# Mutations in a nanobody designed against a Variovorax protein

The target is a polyhydroxyalkanoic acid system family protein from Variovorax, or possibly one domain of it.

Target sequence: MSEIHIERNHTLGIERAREVARGWLTKVESEYGMDCKYSEGWVSDTAKFSRPGADGTLRVTEDNFSLRMTLGFLMESYTRQIEEQITRNLDELLGDADKSG

The site brings together a helical stretch and loop at Glu29 to Met34, a strand and turn at Arg51 to Ala54, and a largely helical segment from Phe73 to Gln85.

The binder is a 123-residue nanobody, numbered sequentially along its chain.

Starting sequence: QVQLQESGGGLVQAGGSLRLSCAASGRTDNLAVMGWFRQAPGKEREFVTAINLSDGDTNYADSVKGRFTISRDNAKNTAYLQMNSLKPEDTAVYYCAGLEVTFLGGIFWDEYWGQGTQVTVSS

Predicted structure:
Amino acid sequence: MSEIHIERNHTLGIERAREVARGWLTKVESEYGMDCKYSEGWVSDTAKFSRPGADGTLRVTEDNFSLRMTLGFLMESYTRQIEEQITRNLDELLGDADKSG
Amino acid sequence: QVQLQESGGGLVQAGGSLRLSCAASGRTDNLAVMGWFRQAPGKEREFVTAINLSDGDTNYADSVKGRFTISRDNAKNTAYLQMNSLKPEDTAVYYCAGLEVTFLGGIFWDEYWGQGTQVTVSS
């Protein structure tokens, strides 16, 4: 079983971060076919995403994104590829949000 | 869709050997990984081994390393599990599993499972 853990600091504030996170979740749903749910919370927001063979959580605050993802054993050969693509998708959305600021 | 069919299960004495086969049929163009899981009565299904069909890379659960060997024949879309030095603890239903990976605007995957074959190791 493989784990992916990615953390990114940002200066967007919570409203902007929510927009980025929801956009990222839309890409995760479309690019990986995952079931996704976004929940806003008092301390942080939580985006959960899953399908057979993979599940994970993106925790969203005013200044941080923290992604944890667990891949099943069949997916182990693809862990690096998935990590690189998910990281790139998140960094692109963070970069776009900073530019439009 | 991919269909997986296991064969080769049976009863064997401790210390013995058994070879399982899993044939994949249907739309196998994107079948990328094949592997084996097992489930003993009252336990959750556990990983045994898997092989990447493109480069032959393998991984094994610690409990079977050195005793079990996975291999494949890509021309036949078949994976094999050679089980040596069998122990009563290896008694389980063995399930073949397959991973289909598709690259179409993203990375998509689907898991497929066989019906299972019983392996019983007597002491």

All structures, and all gains or losses in binding, are computed rather than measured. Each round is compared with the baseline, the best design up to that point.

## Round 1: Glu111 to Val

With Glu111 to Val in the binder's CDR3, predicted binding holds steady. Glutamate lies against target Leu74, whereas valine touches target Pro52. Binder Ile107 loses a backbone hydrogen bond to target Glu31, while new packing appears on target Gln81 and Met69. These changes may cancel, and the baseline stays.

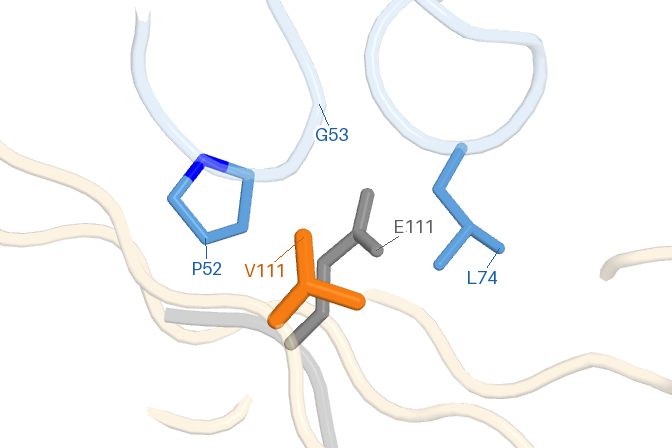
Glu111 to Val near target Pro52, Gly53 and Leu74, with the old side chain gray, the new one orange and target residues blue. Each close-up shows one of several predicted models, with close polar atoms joined by dashes; a bond that most other predictions lack is treated as absent in the text.

## Round 2: Val101 to Pro

Carrying Val101 to Pro, the binder is expected to attach far less firmly. Valine in CDR3 rests on target Tyr78, but the variant cannot be placed reliably. Proline restricts the backbone and removes its amide hydrogen, which may distort the loop. Valine stays.

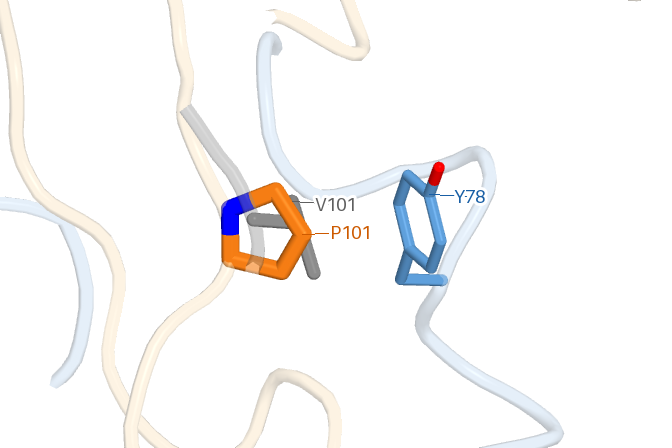
Val101 to Pro, overlaid on the baseline pose beside target Tyr78.

## Round 3: Gly98 to Tyr

With Gly98 to Tyr in place, the model suggests weaker binding. This CDR3 glycine only grazes target Leu74, and the variant's placement is uncertain. The loop may need glycine's flexibility or lack room for a ring, so glycine is kept.

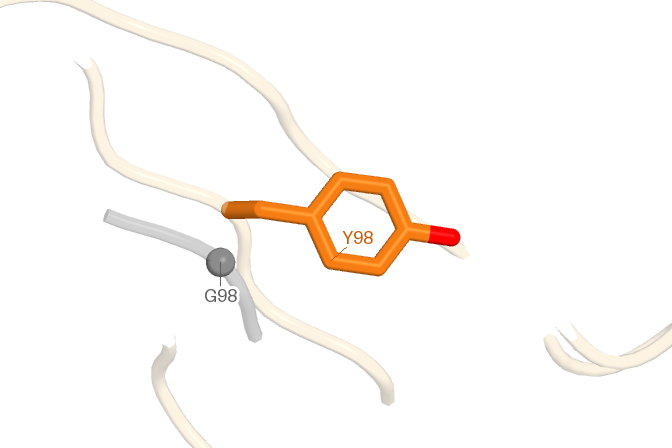
Gly98 to Tyr, with no target residue close enough to draw.

## Round 4: Asp110 to Trp

Asp110 to Trp gives a much worse predicted binder. The CDR3 aspartate forms a salt bridge with target Arg51, which tryptophan cannot make, and no dependable complex emerges. This baseline may rely on the charge pair or accommodate the bulk poorly. It remains unchanged.

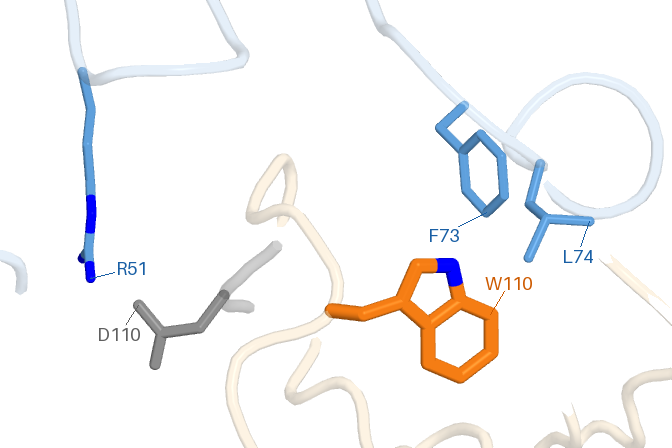
Asp110 to Trp near target Arg51, Phe73 and Leu74.

## Round 5: Leu99 to Phe

For Leu99 to Phe, the computed verdict is strongly unfavorable. Leucine in CDR3 fits against target Leu74, Met75 and Tyr78, while the variant has no clear binding mode. Both side chains are hydrophobic, so shape is the likelier problem. Leucine stays.

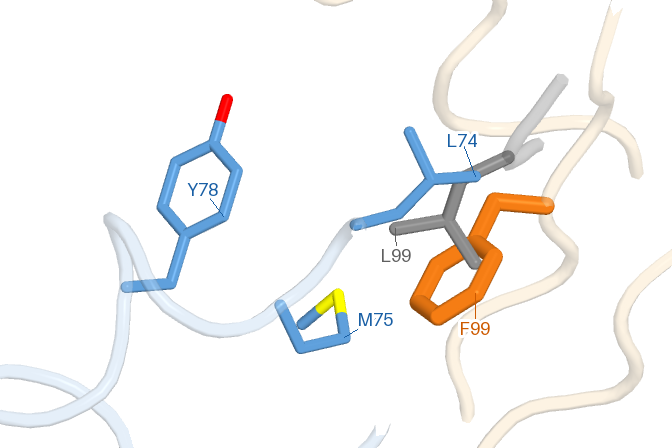
Leu99 to Phe near target Leu74, Met75 and Tyr78.

## Round 6: Val101 to Ile

Predicted affinity for the Val101 to Ile variant goes up. Isoleucine keeps the contact with target Tyr78, and its extra carbon may fill the space better. Binder Val33 gains contacts with target Leu74 and Tyr78, and binder Phe103 with target Ile82, although binder Phe108 leaves target Tyr32. This becomes the baseline.

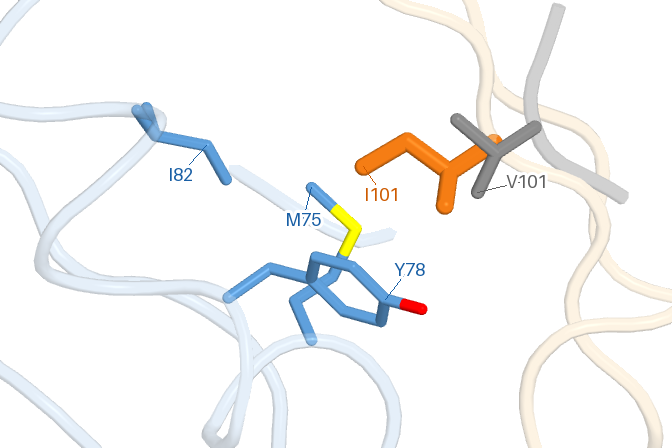
Val101 to Ile near target Met75, Tyr78 and Ile82.

## Round 7: Glu111 to Val

On the new baseline, Glu111 to Val leaves modelled binding steady. Glutamate's packing on target Leu74 gives way to glancing contacts with target Pro52, Gly53 and Leu74. The charge appears dispensable, but valine alone adds little and is not adopted.

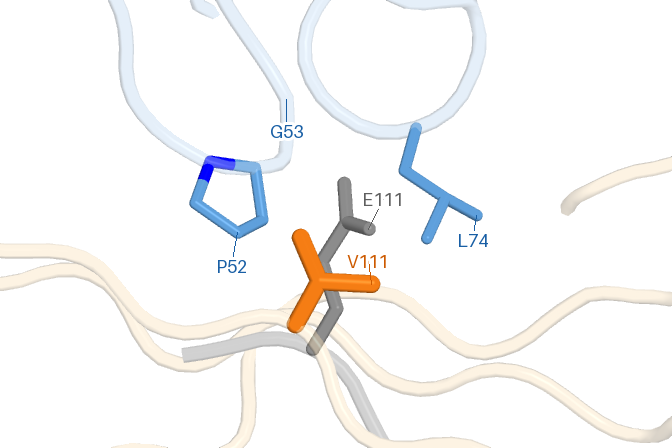
Glu111 to Val beside target Pro52, Gly53 and Leu74.

## Round 8: Trp109 to Phe

Carrying Trp109 to Phe, the binder is predicted to attach less firmly. This CDR3 tryptophan contacts target Met34, Arg51, Ala54 and Met75 and donates a hydrogen bond to the backbone of target Pro52. Phenylalanine, smaller and without a ring nitrogen, keeps the backbone bond to Arg51 and touches target Ile82, but loses Met34, Ala54 and the Pro52 bond. Binder Asp110 also loses its salt bridge. Tryptophan stays.

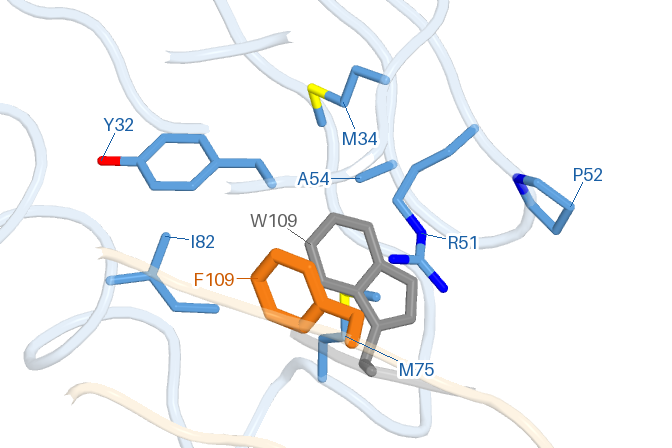
Trp109 to Phe among target Tyr32, Met34, Arg51, Pro52, Ala54, Met75 and Ile82.

## Round 9: Ala50 to Val, Phe108 to Arg and Glu111 to Val

With Ala50 to Val, Phe108 to Arg and Glu111 to Val in place, the model suggests better binding. In CDR2, Val50 packs on target Leu74, which alanine only brushed. In CDR3, Arg108 replaces phenylalanine's packing on target Glu31 with a hydrogen bond to the backbone of target Ser30, and Val111 adds target Pro52 to the Leu74 contact. Binder Leu99 also takes over a contact with target Tyr78 as binder Val33 loses one. No single mutation can be credited, and all three enter the baseline.

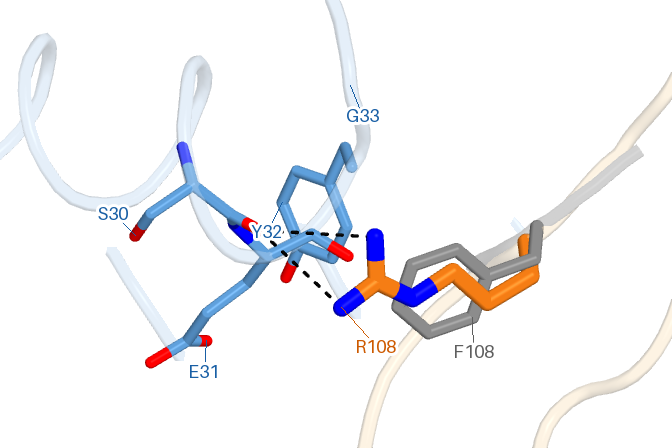
Phe108 to Arg near target Ser30, Glu31, Tyr32 and Gly33.

## Round 10: Leu99 to Arg, Ile107 to Thr and Arg108 to Asp

Together, Leu99 to Arg, Ile107 to Thr and Arg108 to Asp give a far worse predicted binder, with no reliable placement. They put a charge against target Leu74, Met75 and Tyr78, shrink the side chain covering target Tyr32, Ile82 and Gln85, and remove the donor to target Ser30. Any could contribute, and none is kept.

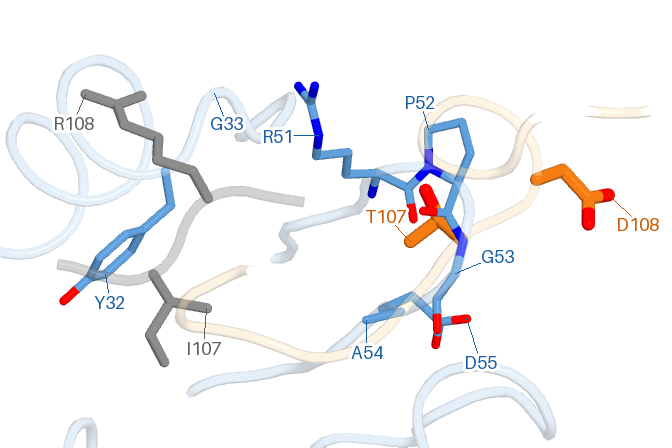
Ile107 to Thr and Arg108 to Asp, overlaid on the baseline pose near target Tyr32, Gly33 and Arg51 through Asp55.

## Round 11: Asp110 to Trp

For Asp110 to Trp on this baseline, the computed verdict is favorable. The salt bridge to target Arg51 disappears and tryptophan only skims that residue, while binder Trp109 gains packing on target Tyr32. The benefit may be indirect. The contacts do not explain the reversal from round 4, though the four mutations adopted since may have changed what the loop accepts. Trp110 joins the baseline.

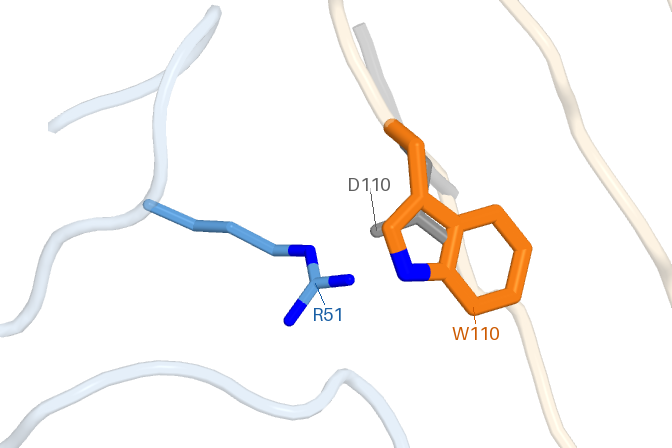
Asp110 to Trp beside target Arg51.

## Round 12: Arg108 to Thr

Predicted affinity for the Arg108 to Thr variant goes down. Arginine bonds to the backbone of target Ser30 and lies along target Tyr32 and Gly33, whereas threonine, probably too short, makes no lasting contact. Binder Trp109 also loses target Tyr32. Arginine stays.

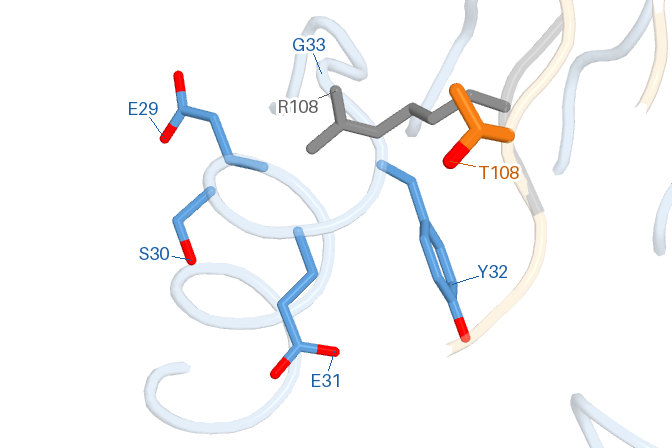
Arg108 to Thr near target Glu29 through Gly33.

## Round 13: Leu99 to Ile

With Leu99 to Ile, predicted binding worsens. Isoleucine retains target Leu74 and Met75 but misses Tyr78, and binder Val111 loses Leu74. The two residues are isomers, so this again suggests a need for leucine's shape, and leucine is kept.

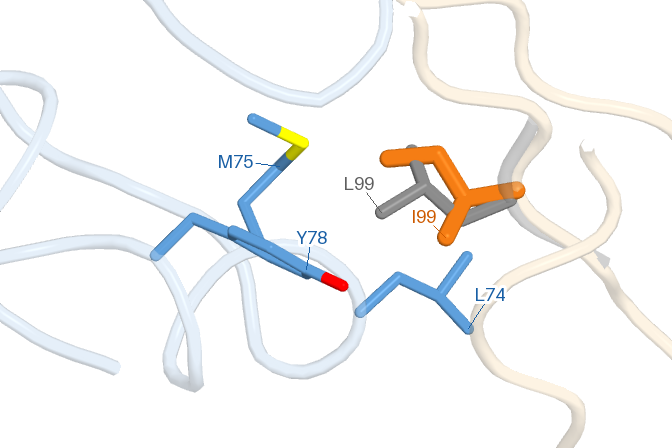
Leu99 to Ile near target Leu74, Met75 and Tyr78.

## Round 14: Phe103 to Tyr

Carrying Phe103 to Tyr, the binder is expected to attach less firmly. The CDR3 phenylalanine packs on target Tyr78 and Gln81, and tyrosine trades this for a hydrogen bond to Gln81. Binder Ile107 and Trp109 both leave target Tyr32 and find other contacts. The new interactions apparently do not repay the lost packing, so phenylalanine stays.

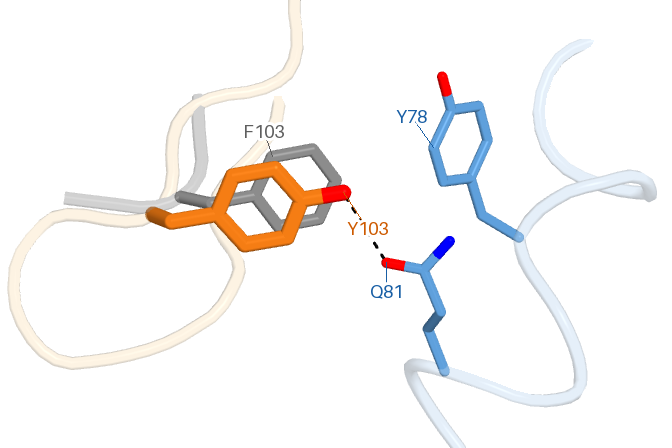
Phe103 to Tyr near target Tyr78 and Gln81.

## Round 15: Ala97 to Tyr

With Ala97 to Tyr in place, the model suggests much weaker binding. Alanine, at the base of CDR3, already touches target Leu74, so a large ring probably has no room. The variant has no well-defined position on the target and is dropped.

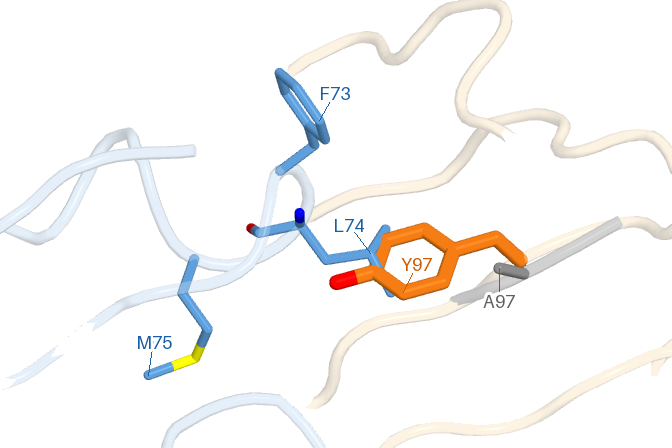
Ala97 to Tyr, overlaid on the baseline pose near target Phe73, Leu74 and Met75.

## Round 16: Trp109 to Phe

On this baseline, Trp109 to Phe gives a much worse predicted binder. Phenylalanine again loses target Met34, Ala54 and the Pro52 hydrogen bond, and now Tyr32 too, while gaining Ile82. Binder Leu99, Arg108 and Val111 each lose a contact, suggesting that tryptophan helps seat the whole loop. It is retained.

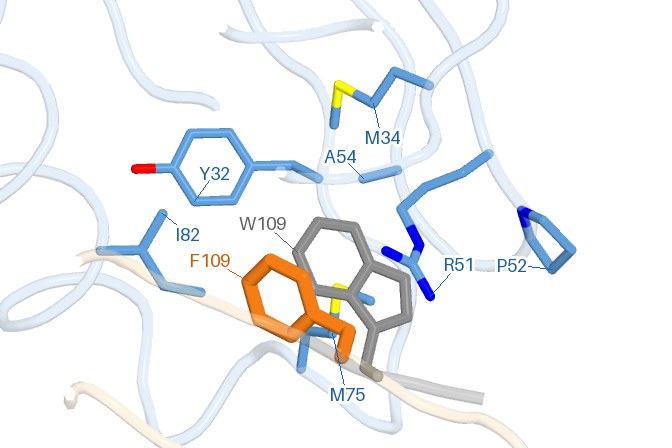
Trp109 to Phe among target Tyr32, Met34, Arg51, Pro52, Ala54, Met75 and Ile82.

## Round 17: Val111 to Asn

For Val111 to Asn, the computed verdict is strongly unfavorable. Valine rests on target Pro52 and Leu74, while the variant cannot be positioned with confidence. Polarity alone is an unlikely cause, since glutamate served earlier. Asparagine may offer less nonpolar surface than either valine or glutamate's longer stem. Valine stays.

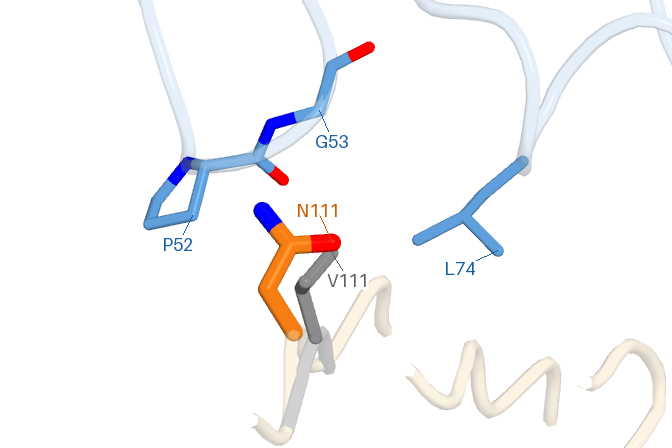
Val111 to Asn, overlaid on the baseline pose near target Pro52, Gly53 and Leu74.

## Round 18: Asn52 to Gln, Gly98 to Glu and Leu104 to Ala

Predicted affinity for the variant with Asn52 to Gln, Gly98 to Glu and Leu104 to Ala goes down. In CDR2, Gln52 hydrogen-bonds to target Tyr78, which asparagine scarcely reached. In CDR3, Glu98 loses glycine's faint contact with target Leu74, and position 104 makes no stable contact before or after. Binder Leu31 gains target Tyr78, but binder Trp109 loses target Tyr32. The cause cannot be isolated, and the baseline stands.

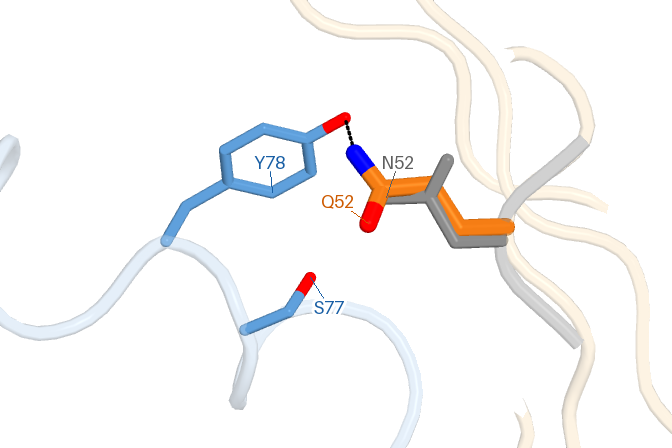
Asn52 to Gln near target Ser77 and Tyr78.

## The final design

The best design comes from round 11 and carries Ala50 to Val, Val101 to Ile, Phe108 to Arg, Asp110 to Trp and Glu111 to Val. It is predicted to bind far better than the start, with a confidently modelled interface.

Final sequence: QVQLQESGGGLVQAGGSLRLSCAASGRTDNLAVMGWFRQAPGKEREFVTVINLSDGDTNYADSVKGRFTISRDNAKNTAYLQMNSLKPEDTAVYYCAGLEITFLGGIRWWVYWGQGTQVTVSS

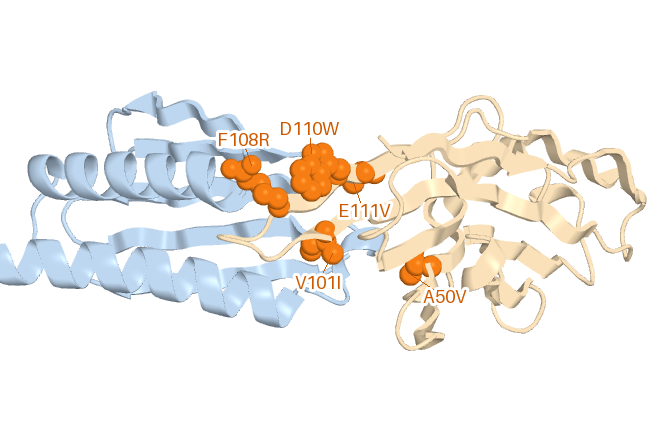
The final complex, with the target pale blue, the binder pale orange and side chains that differ from the start as orange spheres.

## What this target wants from a binder

The predictions favor close nonpolar packing around target Leu74, Met75 and Tyr78. Binder Val33, Phe37, Val50, Ala97, Leu99 and Val111 surround Leu74, while Ala32, Leu99, Ile101 and Phe103 meet Tyr78. Fit matters here, with leucine preferred at 99, isoleucine at 101 and phenylalanine at 103. Alongside, binder Phe47 touches target Phe73, and binder Asn59 hydrogen-bonds to target Glu76.

They also favor tryptophan at binder position 109, which spans target Tyr32, Met34, Arg51, Ala54 and Met75 and bonds to the Pro52 backbone. Binder Ile107 covers target Tyr32, Ile82 and Gln85, and position 108 appears to need a long side chain such as arginine to reach target Ser30 through Gly33. Tryptophan at 110 is favored only in the later background.

The predictions argue against aromatic rings at binder positions 97 to 99, proline at 101, smaller residues at 108 or 109, asparagine at 111, and giving up packing for a hydrogen bond at 103.